Engineer: The target is a multidrug transporter from Bacillota, possibly just one domain of it: MAEYEFKEKDWKLFRAKIGGWQEAYMEKLLEEYKEILSEDIPASKRFWKLEKKIREDQKNPGVLIDDMRRSTMLVNLYSLIGWQVISLEDLSDFSEDLQKKVAWFTGR

The starting binder is a nanobody: QVQLQESGGGLEQPGGSLRLSCATSGVSVNAADLGWYRQAPGKQRELVATFRNVIKIEYADFVEGRFTISRDNAKNTVYLQMNGLRPEDTAVYYCHARALDLETYEPGEYWGQGTQVTVSS

How does it sit on the target?

Analyst: All structures and binding effects here are computed predictions, not measurements. Numbering runs sequentially along each chain, with no antibody scheme. In the binder's CDR3 loop, L100 lies against target L74, V75 and Y78, while R98 and P107 meet target W104. Binder Y105 reaches target Y4 and S71, and binder E106 forms a salt bridge with target K101. From CDR2, V54 contacts target G82 and F105, and I55 rests on target W83. Binder R52 and R98 both sit near the like-charged target R108.

Engineer: What does Y105L do in the binder's CDR3?

Analyst: Predicted affinity is about level, so the starting design remains the baseline. The tyrosine lies against target Y4 and hydrogen-bonds to the S71 backbone, whereas leucine only grazes target K7, S71, L74 and K101. Gains elsewhere may compensate: binder A31 meets target V75, and binder R98 hydrogen-bonds to the backbone of target F105.

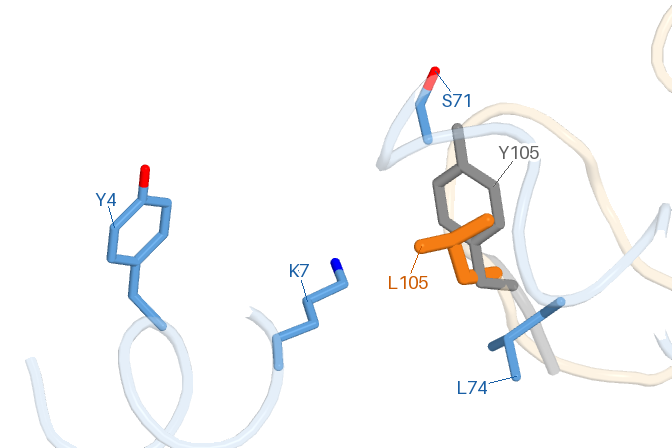
Y105L near target Y4, K7, S71 and L74, with the old side chain gray, the new one orange and target residues blue. These views use one predicted model apiece and draw its polar contacts as dashes; the discussion ignores those that don't recur across predictions.

Engineer: And N53Q together with E106Y?

Analyst: That mutant underperforms in silico. Binder N53 lightly touches target G82 and R108, and E106 pairs with target K101. The mutant cannot be placed reliably. Tyrosine lacks the charge for that salt bridge, but either swap could be responsible.

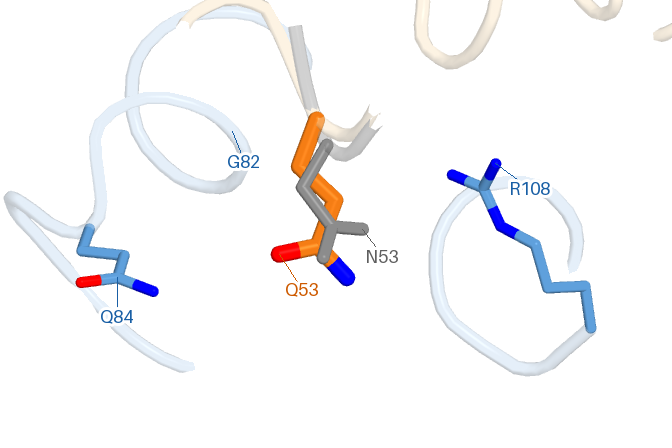
N53Q laid onto the baseline pose, beside target G82, Q84 and R108.

Engineer: What about D33F in CDR1?

Analyst: Predicted affinity falls. The aspartate just brushes target F105. Phenylalanine could in principle pair with that ring, yet no dependable pose emerges, perhaps because it is too bulky here.

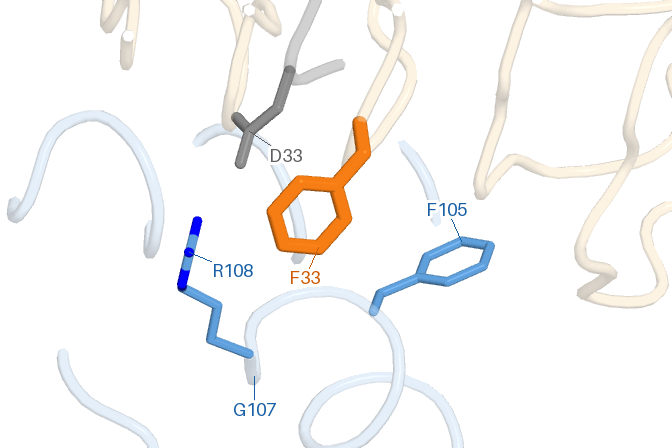
D33F with target F105, G107 and R108.

Engineer: How does N53G fare in CDR2?

Analyst: It is predicted to diminish binding, and the pose becomes uncertain. The asparagine's faint contacts with target G82 and R108 hardly explain that, though glycine may make the loop too flexible.

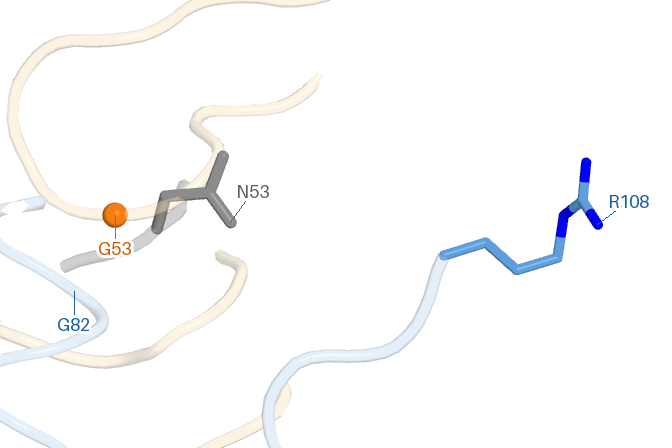
N53G beside target G82 and R108.

Engineer: Suppose the binder takes S28L and Y105K.

Analyst: The pair underperforms in silico. S28, in CDR1, only skims target V75, while Y105 has its contact with target Y4 and its hydrogen bond to target S71. The mutant has no convincing placement. Lysine might be repelled by target K7 and K101, but the swaps' effects cannot be separated.

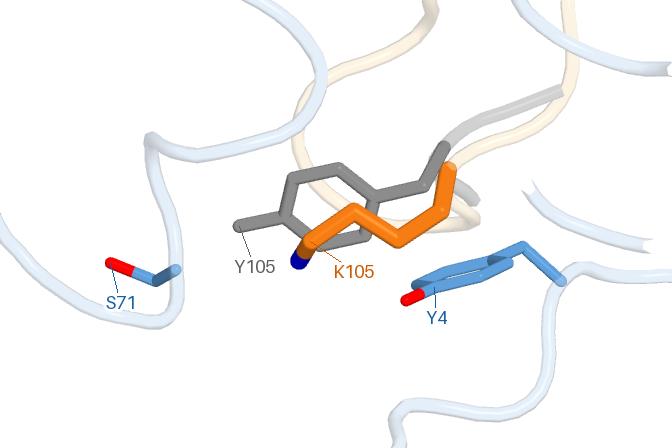
Y105K with target Y4 and S71.

Engineer: What happens with G108W in CDR3?

Analyst: Predicted affinity falls. The glycine sits at the edge of target W104, and with tryptophan there the binder has no settled pose. The large ring may not fit, or the loop may need glycine's backbone freedom.

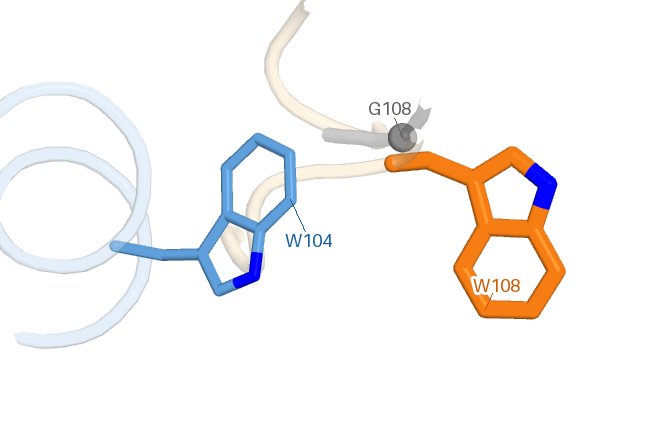
G108W laid onto the baseline pose, next to target W104.

Engineer: And V54I with I55V in CDR2?

Analyst: This mutant outperforms in silico and becomes the baseline. Binder position 54 keeps target G82 but loses F105, while position 55 keeps target W83 and adds G82. Elsewhere, binder A31 meets target V75, and binder Y105 gains contact with target L74 and a backbone hydrogen bond to target K101. Shifting one carbon between neighboring hydrophobic side chains may seat the loop better, though neither swap can be credited alone.

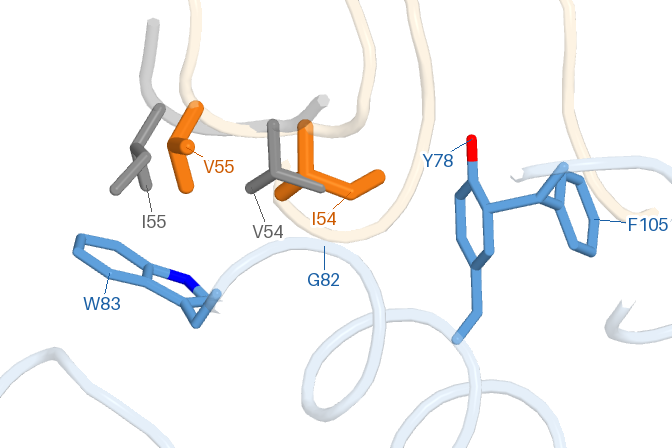
V54I and I55V among target Y78, G82, W83 and F105.

Engineer: What does R52I do in the same loop?

Analyst: Predicted affinity is essentially unchanged, so arginine stays. Isoleucine replaces a positive charge near target R108 with a packing contact on that residue. That looks favorable, and the contacts don't explain why it brings no gain.

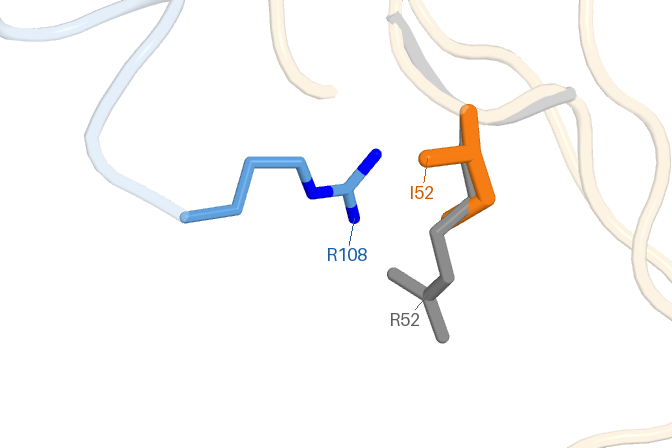
R52I beside target R108.

Engineer: How about A99M in CDR3?

Analyst: The swap is predicted to diminish binding. Alanine lightly touches target W104 and F105, and methionine leaves the pose unresolved. A longer side chain may disturb its binder neighbors R98 and L100, which both engage the target.

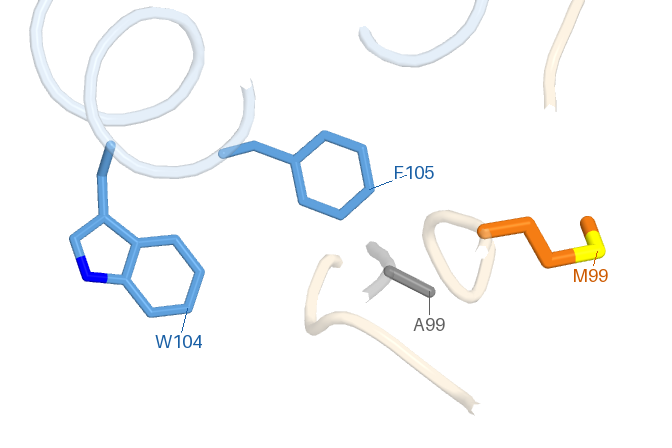
A99M with target W104 and F105.

Engineer: And S28A in CDR1?

Analyst: Predicted affinity rises, and the swap joins the baseline. Serine by now rests against target V75, and alanine keeps that contact, although binder A31 loses its own with the same valine. A methyl group plausibly suits this nonpolar spot better than a hydroxyl.

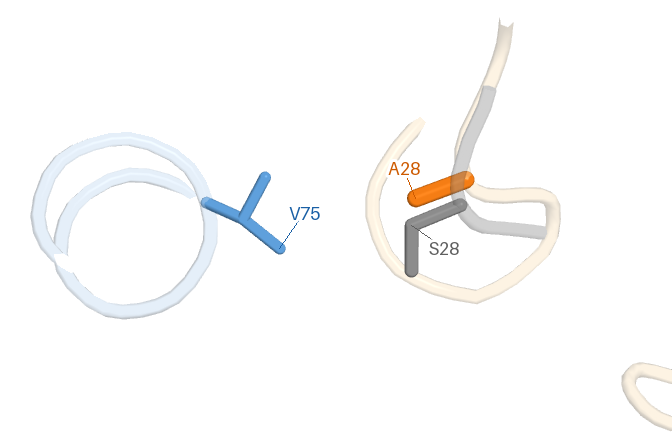
S28A next to target V75.

Engineer: What does the binder swap G108W do on this baseline?

Analyst: It underperforms by a wide margin in silico. Glycine again just grazes target W104, and the mutant again has no reliable pose. The swaps carried forward apparently do nothing to accommodate tryptophan.

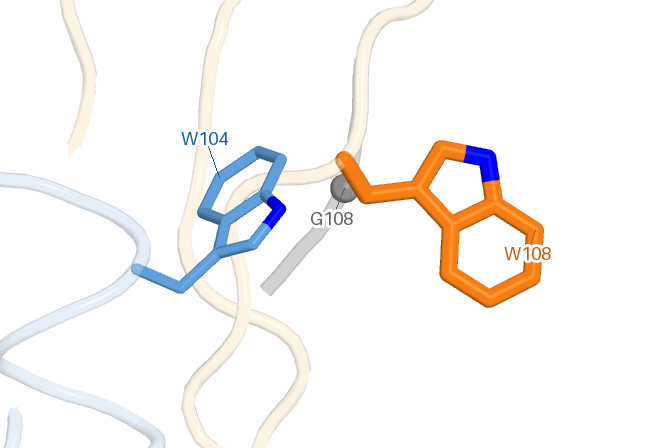
G108W laid onto the current baseline pose, beside target W104.

Engineer: What about K56S in CDR2?

Analyst: Predicted affinity holds steady, and the baseline keeps lysine. Neither residue contacts the target consistently, which probably explains the indifference. Elsewhere, binder A31 regains target V75, while binder I54 loses a contact with target Y78.

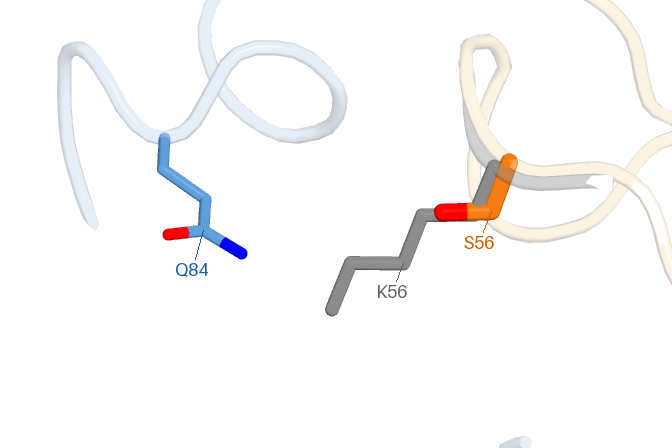
K56S with target Q84.

Engineer: And N30F in CDR1?

Analyst: It is predicted to boost binding and is carried forward. Asparagine has no lasting contact, whereas phenylalanine lies against target V75 and S79. Binder A31 also returns to target V75, though binder V55 loses target G82. The ring probably helps by covering more of the target helix from a previously idle position.

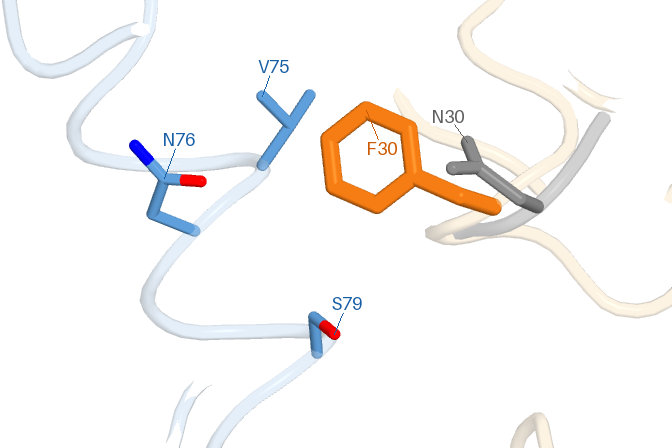
N30F with target V75, N76 and S79.

Engineer: How does P107T fare in CDR3?

Analyst: Predicted affinity falls sharply. Proline contacts target K101 and W104 in this baseline, and threonine keeps only W104. Binder Y105 also loses target S71, and binder E109 loses target W104. Losses on both sides suggest that proline's rigid ring holds this stretch of loop in shape.

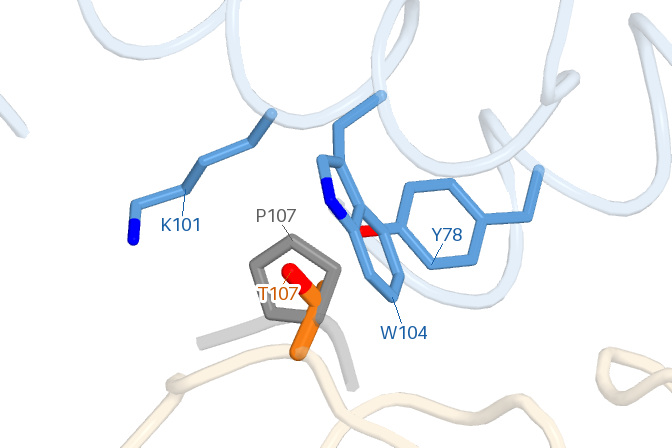
P107T among target Y78, K101 and W104.

Engineer: What if the binder takes I54D and P107Q?

Analyst: The mutant underperforms in silico and adopts a different pose. I54 lies against target G82 and F105 in the baseline, but aspartate only skims target Y4 and F6. Binder position 107 leaves target K101 and W104, with glutamine touching target V75 and hydrogen-bonding to N76. A charge at a hydrophobic contact, the loss of proline, or both could drive the move.

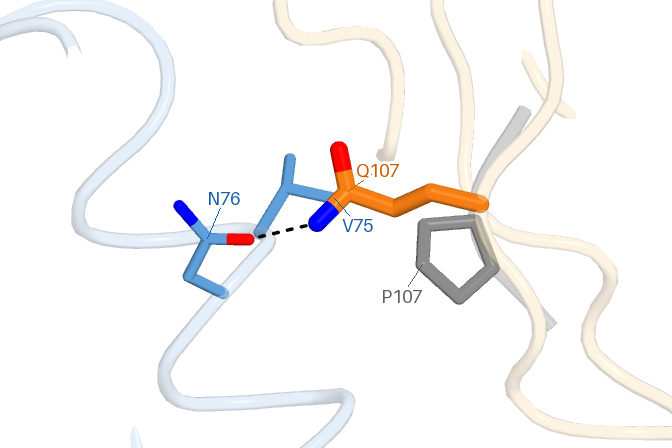
P107Q near target V75 and N76, with the old binder laid onto the new pose.

Engineer: And R98Y with P107Y in CDR3?

Analyst: Together they are predicted to diminish binding greatly. R98 hydrogen-bonds to the backbone of target W104 and F105 and lies against W104 and R108, while binder P107 meets target K101 and W104. The mutant has no trustworthy pose. Tyrosine reproduces neither arginine's array of hydrogen-bond donors nor proline's constraint, so either loss may matter.

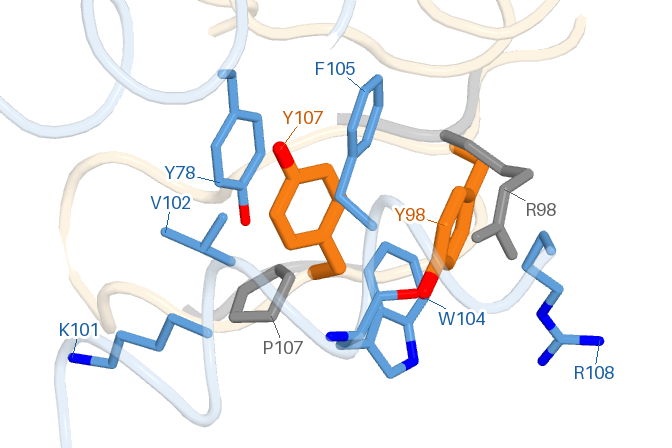
R98Y and P107Y laid onto the baseline pose, with target Y78, K101, V102, W104, F105 and R108.

Engineer: What does the binder swap R52I do in this background?

Analyst: Predicted affinity barely moves, and the baseline stands. Arginine now has no consistent target contact. Isoleucine again reaches target R108, but that contact seems to be worth little.

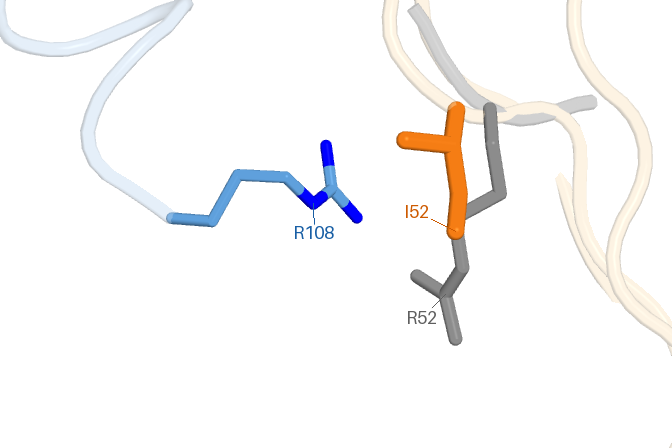
R52I in the current background, beside target R108.

Engineer: How about V55G with R98K in the binder?

Analyst: Predicted affinity falls steeply. V55 rests on target W83, and R98 bonds to the backbone of target W104 and F105, but the mutant cannot be placed with confidence. Glycine removes a hydrophobic side chain, and lysine keeps the charge without arginine's flat, branched hydrogen-bonding group. Either could account for the loss.

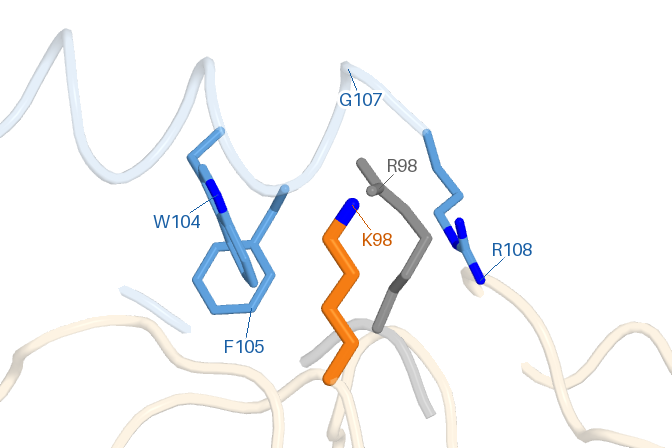
R98K with target W104, F105, G107 and R108.

Engineer: Which design comes out best overall?

Analyst: The one carrying S28A, N30F, V54I and I55V. It far outperforms the start in silico, and its interface is predicted with moderate confidence. Its sequence is: QVQLQESGGGLEQPGGSLRLSCATSGVAVFAADLGWYRQAPGKQRELVATFRNIVKIEYADFVEGRFTISRDNAKNTVYLQMNGLRPEDTAVYYCHARALDLETYEPGEYWGQGTQVTVSS

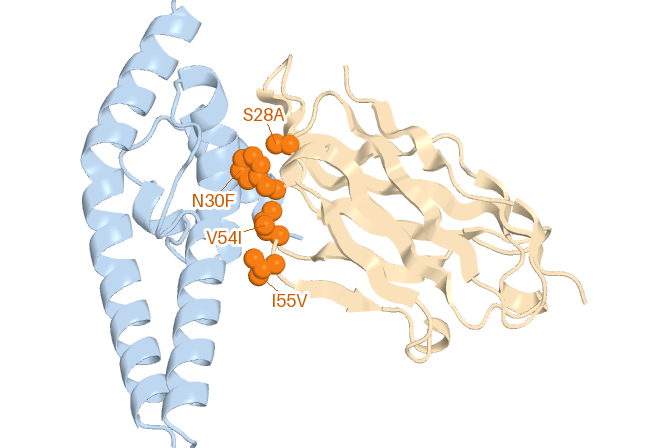
The final complex, with the target pale blue, the binder pale orange and the side chains changed from the start as orange spheres.

Engineer: So what does this target want from a binder?

Analyst: The predictions favor hydrophobic cover along the target helix from L74 to W83. On the binder, that means a small nonpolar residue at 28, an aromatic ring at 30, and isoleucine and valine as a pair at 54 and 55. Binder A31 and L100 share this surface, though neither is varied.

Around target K101, W104 and F105, they favor keeping binder R98 for its hydrogen bonds to the backbone, E106 for its salt bridge, and P107 for packing and probably loop shape. Of these, only proline's value is isolated by a single swap. The binder has some latitude at 52, 56 and 105, where isoleucine, serine and leucine respectively change little. The predictions disfavor bulky replacements at binder 33, 99 and 108 and glycine at 53, so a residue that scarcely touches the target is not necessarily free to change.